# Side-chain replacements in a minibinder against a Uma2 family endonuclease

The target is a Uma2 family endonuclease from a Gammaproteobacteria bacterium, possibly a single domain: MEERARYQLDRKITVDEFQRLGREGFFPEDARLELVDGEVREMTPVGPVHAGIVDRITEALMRRLIDTHRIRVQNPIDLDARNEPQPDIVVAKRLPELDHRHPNPPDVLLAIEVSDSTLRQDRRQKIPRYARAGIPESWIIDVGRRRIHIFTDPAGITYQSETAHALGDTIESPTIRALRVPASEILPRD

The starting binder has 93 residues: GMTDKDYAQWGKELKTYVEDMKKNPKILAMIRADGVDPDDFFSNLEDFIKRMLRAKVSRREFVKEARKFIKREGLSQLAVANVLRRLVVGEPN

Here is the predicted structure of the unmutated complex.
Amino acid sequence: MEERARYQLDRKITVDEFQRLGREGFFPEDARLELVDGEVREMTPVGPVHAGIVDRITEALMRRLIDTHRIRVQNPIDLDARNEPQPDIVVAKRLPELDHRHPNPPDVLLAIEVSDSTLRQDRRQKIPRYARAGIPESWIIDVGRRRIHIFTDPAGITYQSETAHALGDTIESPTIRALRVPASEILPRD
Amino acid sequence: GMTDKDYAQWGKELKTYVEDMKKNPKILAMIRADGVDPDDFFSNLEDFIKRMLRAKVSRREFVKEARKFIKREGLSQLAVANVLRRLVVGEPN
């Protein structure tokens, strides 16, 4: 109860303010935080199923893209002046400047979210945020239904195309030609 | 490390932030809601700031010590967070 009040500010803040507060020790060192529409949100600790799928995706991406792309795992991106979320996985261009700053929308090719119990919120809140920022492709890994949803063609707050893929399918990224992954590498069998 | 010029500039920033808080109805209401007199609080805060600047504390150490100080003055966690935020980033322009 009192820990959450530490982040409840009386106004929305910018990414610049959020980063300065972090650097100067305003937030607890062990807190996993993101900035969403100017509000500081504490991220829920990931469970083992969620983490295992993130591991699987990370391995699959590294085998195919390590030499050509930058891969961020549960690290921030700067979408705009009031939004610094932490997607589960981001594939970005391999740019030297990413050693010194977080990726912004022109750097990002793909954002991936693993939805263990949060599918409705992820589809209603995260996906539109990525679309508004112009991120060309987003994935939701629906753990419960064992489906991978791929969103492309952002326009405003929506993606114009959505496809769904099952465990027996091969995922082919429309944005990243080298990214062709059997769904069984991402989703565990029962 | 911060130079003497850096501390002089920071001292000017902190003075501005405190003066802005004295004029902010939301901050005054938070302080009063916790049973604390705003004039006493700000007088004590200004003395605290002088001590920290004379001790040439780092910005991170200042935030750590300021949080302790504001809590000891009797403010709730909500008021502590919002006073402390203003000591770091000020009011928006």

The site lies near the target's N-terminus, where hydrophobic L9, L21 and F26 sit among charged D10, R11, R20 and E24. The binder meets it mainly through helices 4 and 5. All structures and binding changes here come from computational prediction, not measurement. Each design makes one replacement in the best design so far.

## L to W at position 78

The binder's L78, in helix 5, rests against target Q8. With tryptophan, predicted affinity is essentially unchanged, and leucine stays. The ring also reaches target L9 and D10, but binder N82 loses its hydrogen bond to the Q8 backbone, perhaps cancelling the gain.

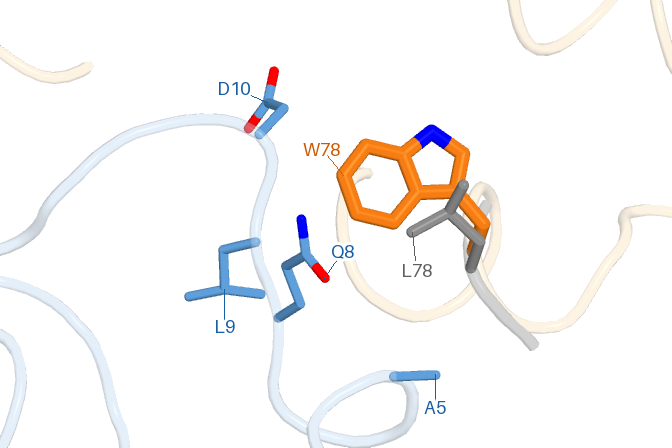
L to W at position 78 near target Q8, L9 and D10, with the old side chain gray, the new one orange and target residues blue. Each close-up shows one of several predicted models, with close polar atoms joined by dashes; the text counts only contacts that most of the models share.

## V to E at position 88

Binder V88, in helix 5, contacts target L21 and E24, and its backbone hydrogen-bonds to target R20. Glutamate makes the modelled interaction much weaker and is dropped. No reliable pose emerges, probably because a negative charge suits neither a leucine nor another glutamate as its neighbor.

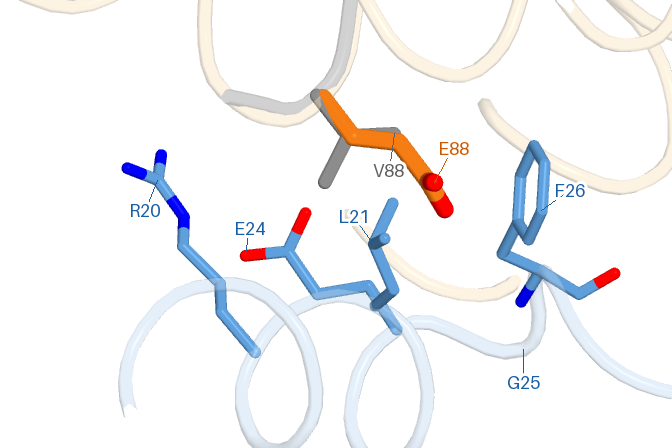
V to E at position 88, laid onto the earlier pose, near target R20, L21 and E24.

## E to T at position 13

In helix 1, binder E13 has no consistent contact with the target. The threonine design comes out behind in the prediction and is discarded. Threonine makes no lasting contact either, so the interface does not explain the loss.

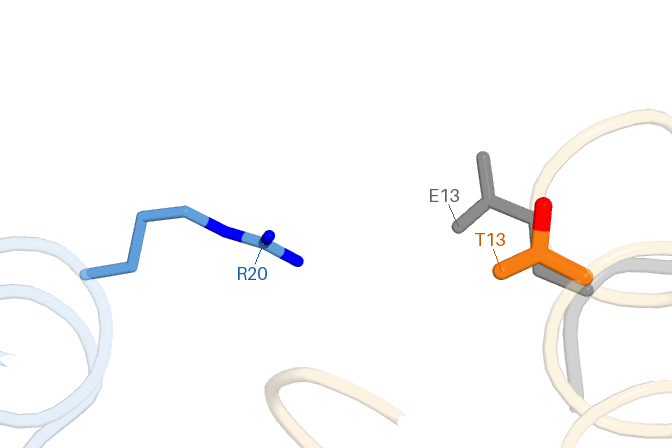
E to T at position 13, with target R20.

## Y to W at position 17

Binder Y17, also in helix 1, only grazes target R20. Tryptophan leaves the modelled interaction about as strong, and tyrosine remains. The larger ring likewise just brushes R20, apparently adding little useful surface.

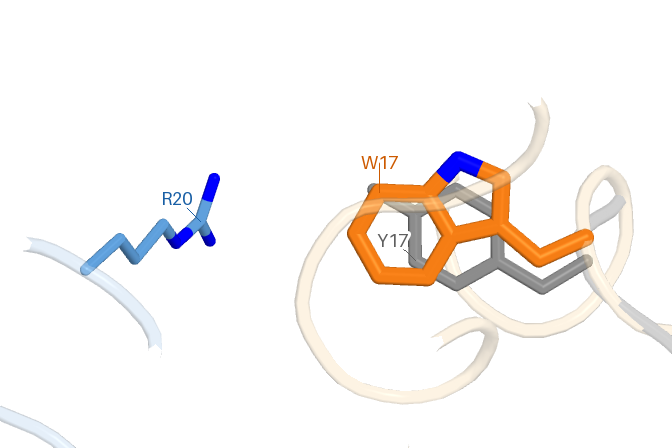
Y to W at position 17, beside target R20.

## N to L at position 82

From helix 5, binder N82 hydrogen-bonds to the backbone of target Q8 and D10 and lies against L9 and D10. Predicted affinity decreases with leucine, so asparagine stays. Leucine still touches L9 and D10, but its side chain cannot form hydrogen bonds, which likely leaves the target's backbone short of partners.

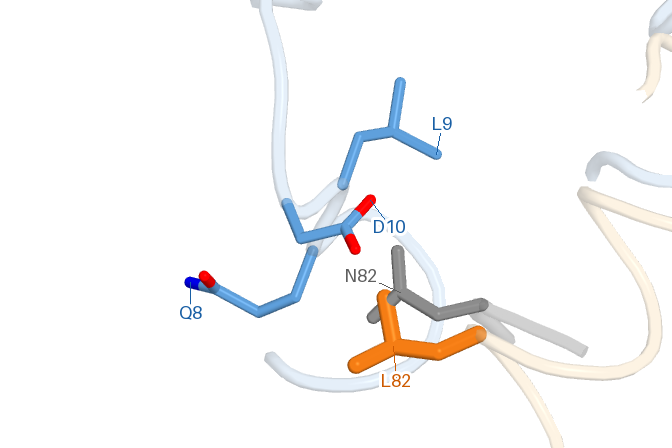
N to L at position 82, along target Q8, L9 and D10.

## L to R at position 84

The binder's L84, in helix 5, leans on target F26. The arginine design is expected to be a weaker binder and is set aside. Arginine keeps that contact and hydrogen-bonds to the F26 backbone, while binder R67 loses its own bond there. The new bond may simply displace an existing one while bringing charge to a hydrophobic contact.

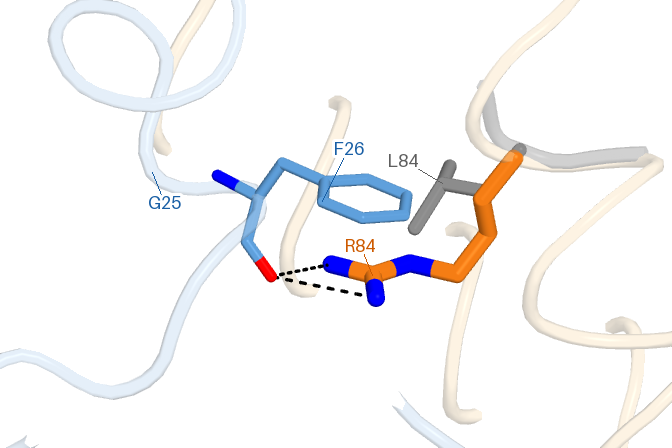
L to R at position 84, near target G25 and F26.

## R to Q at position 59

Binder R59, in helix 4, lies against target E24 and forms a salt bridge with it, close to the like-charged target R20. With glutamine, the modelled interaction gets weaker, and arginine is retained. Glutamine still touches E24, but losing the charge attraction seems to outweigh both the relief near R20 and a new salt bridge between binder R85 and target E17.

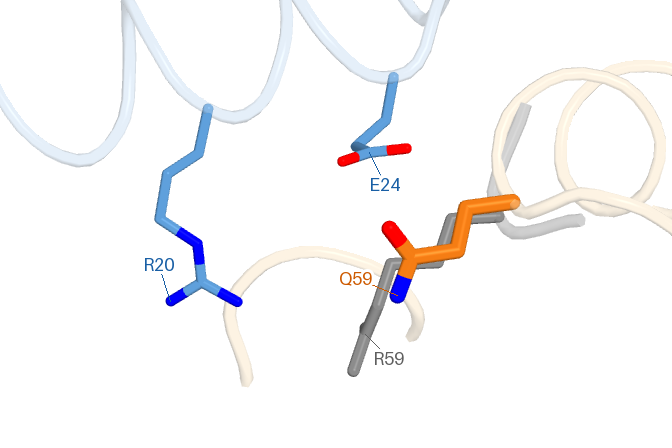
R to Q at position 59, near target R20 and E24.

## E to N at position 13

Here asparagine replaces binder E13, which lacks a stable target contact. The design comes out level in the prediction and is not adopted. Asparagine also stays clear of the target. Since it removes the charge just as threonine does, charge alone is unlikely to explain threonine's result.

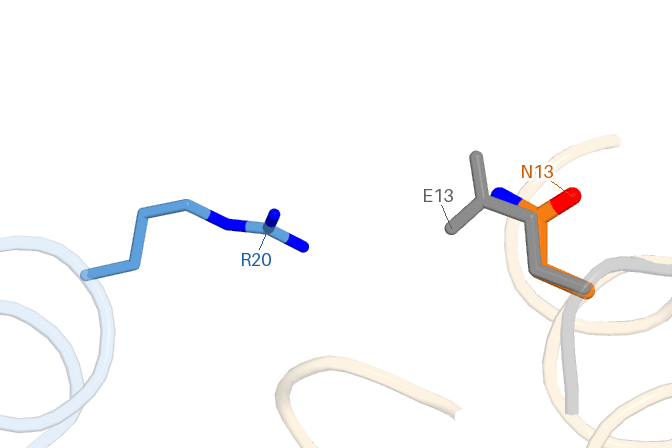
E to N at position 13, with target R20.

## R to Y at position 86

Binder R86, in helix 5, forms a salt bridge with target D10. With tyrosine, predicted affinity increases, and this becomes the best design so far. The ring only skims D10, but binder N24 now hydrogen-bonds to that residue, and the backbone of binder G90 bonds to target R11. The gain may come from this rearrangement, which also brings binder E91 near the like-charged D10.

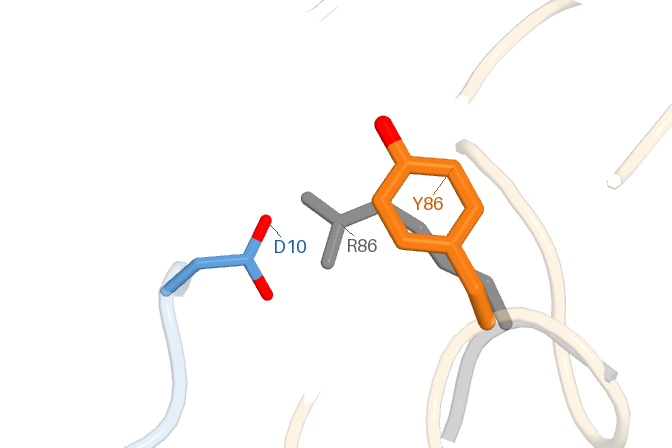
R to Y at position 86, beside target D10.

## A to N at position 81

In the design now carrying Y86, binder A81 in helix 5 touches target R6. Asparagine comes out behind in the prediction and is not kept. It hydrogen-bonds to the R6 backbone, but binder K26 loses a bond to the backbone of target D10. The larger side chain may nudge the binder out of position.

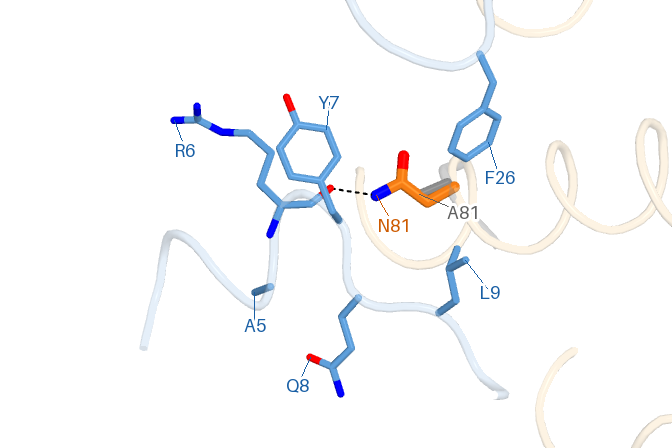
A to N at position 81, near target A5 through L9 and F26.

## D to N at position 20

Binder D20 sits in helix 1 without any persistent target contact. Predicted affinity decreases sharply with asparagine, so aspartate stays. Asparagine makes no such contact either, yet binder N24 and K26 both lose their hydrogen bonds to target D10. The effect appears indirect, perhaps through the way the binder's helices are held together.

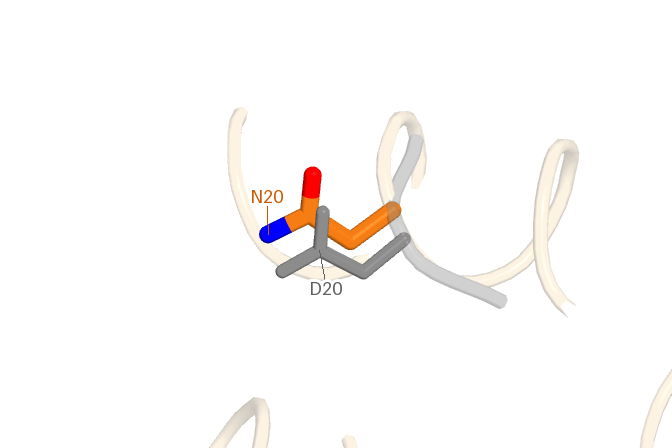
D to N at position 20, with no target residue close enough to draw.

## R to F at position 59

In the best design so far, binder R59 rests on target E24, near target R20. The phenylalanine design is expected to be a much weaker binder and is rejected. Its placement is uncertain. As with glutamine, the positive charge is gone, and a rigid nonpolar ring probably suits this charged patch even less.

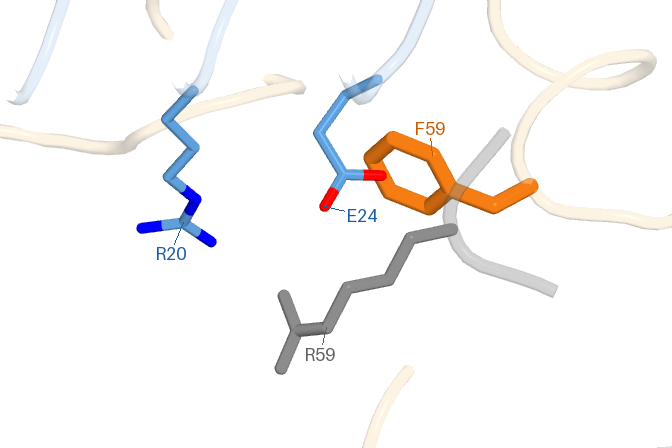
R to F at position 59, with target R20 and E24.

## L to S at position 84

Serine now replaces binder L84, the neighbor of target F26. The modelled interaction gets far weaker, and leucine stays. Serine still touches F26, but hydrogen bonds from binder R67 to the F26 backbone and from binder N24 to target D10 disappear. Together with arginine, this suggests the position needs a substantial nonpolar side chain.

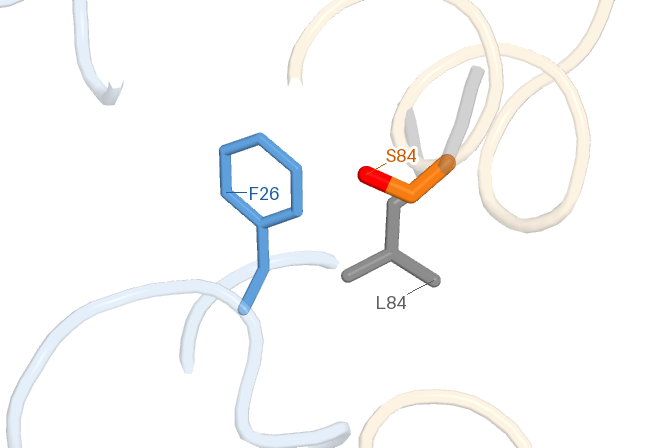
L to S at position 84, beside target F26.

## V to K at position 89

Binder V89, in helix 5, nestles against target E17, R20 and L21. Lysine falls far behind in the prediction and is discarded. The model finds no convincing arrangement for the complex. Although E17 offers an opposite charge, a long, positive side chain probably fits poorly against L21 and R20.

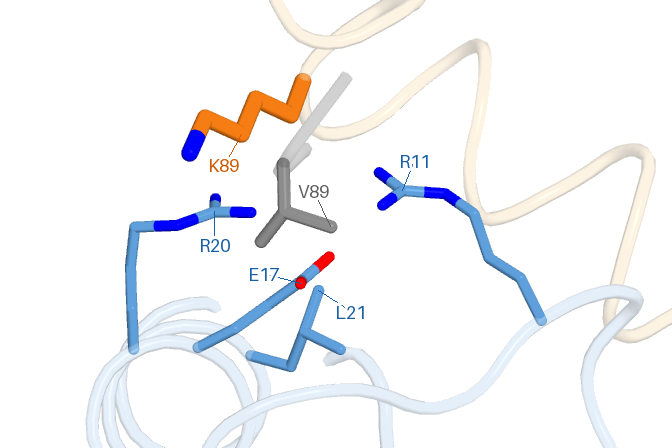
V to K at position 89, among target R11, E17, R20 and L21.

## E to R at position 91

In the loop after helix 5, binder E91 lies near target D10, which is also negative. Arginine decreases predicted affinity and is not carried forward. It merely brushes the positive target R11, and binder N24 loses its bond to D10. Reversing the charge may just exchange one unfavorable neighbor for another.

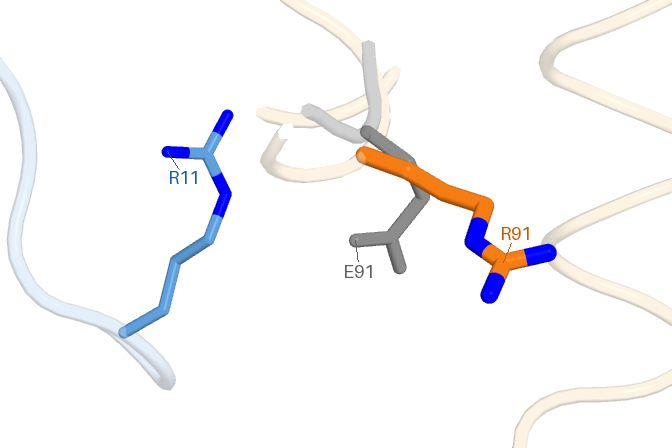
E to R at position 91, near target R11.

## R to M at position 85

Binder R85, in helix 5, contacts target L9, R11, L21 and F26. It forms a salt bridge with target D10 but shares R11's charge. With methionine, the modelled interaction gets stronger, giving a new best design so far. Methionine keeps the L9, L21 and F26 contacts, while binder K26, M30 and N82 settle against D10. An uncharged chain likely suits this hydrophobic patch and removes repulsion from R11, outweighing the lost salt bridge.

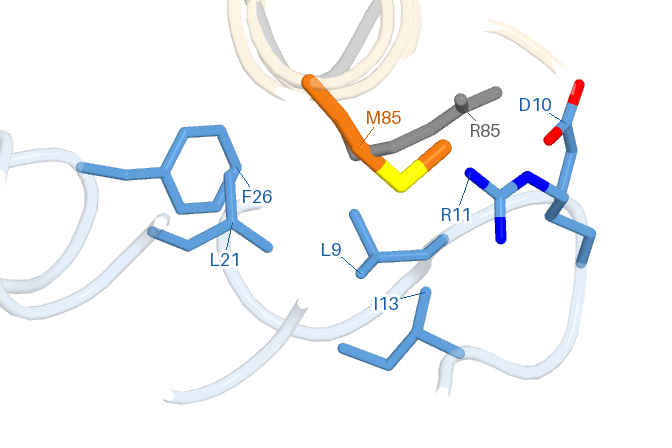
R to M at position 85, among target L9, D10, R11, L21 and F26.

## V to R at position 63

In the design with M85 and Y86, binder V63 in helix 4 sits against target E24. The arginine design is expected to be a far weaker binder, so valine remains. No dependable pose is found. Arginine could in principle pair with E24, but it may be too long for this spot, and binder R59 and R60 already supply positive charge there.

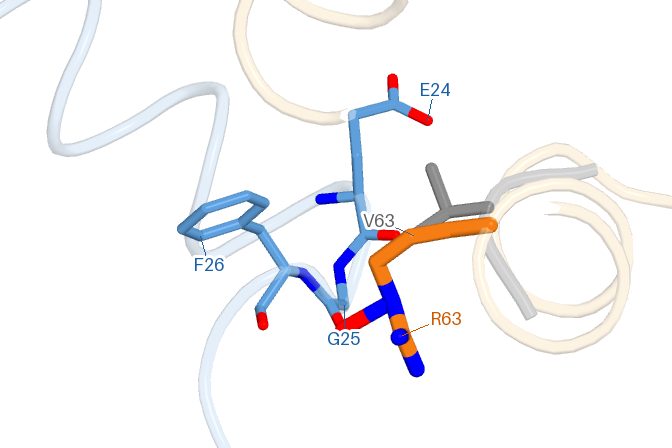
V to R at position 63, near target E24, G25 and F26.

## The best design overall

The best design carries R to M at position 85 and R to Y at position 86: GMTDKDYAQWGKELKTYVEDMKKNPKILAMIRADGVDPDDFFSNLEDFIKRMLRAKVSRREFVKEARKFIKREGLSQLAVANVLMYLVVGEPN

Its predicted affinity is far higher than the starting binder's, and its interface is modelled with confidence. Here binder Y86 hydrogen-bonds to target D10 and lies against D10 and R11, and binder E13 forms a salt bridge with target R20.

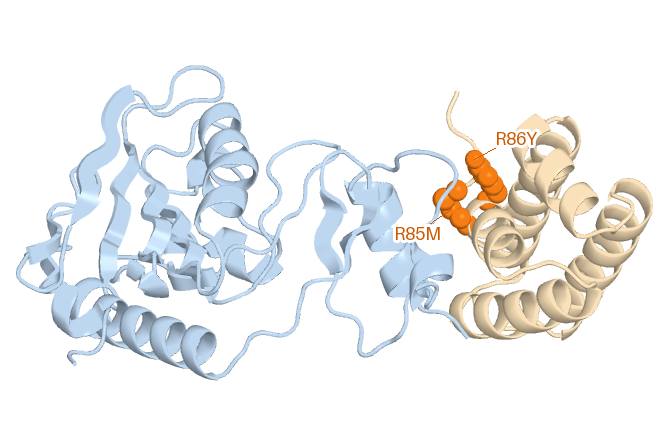
The whole complex, with the target pale blue, the binder pale orange and the changed side chains as orange spheres.

## What this target wants from a binder

The predictions favor a nonpolar face on binder helix 5, with L84, M85, V88 and V89 covering the patch around target L9, L21 and F26. Beside it, they favor binder N82 for bonding to the target's backbone, a small residue at 81, and tyrosine over arginine at 86. On helix 4, they favor a compact V63 and a positive R59 facing target E24. Binder D20 is worth preserving even without direct contact.

The predictions disfavor charged side chains at binder positions 63, 84, 85, 88 and 89, a small polar one at 84, threonine at 13 and arginine at 91. Larger rings at 17 and 78 bring no predicted benefit. A nearby opposite charge or a new hydrogen bond is not enough reason for a replacement, because the side chain must also suit the surface around it.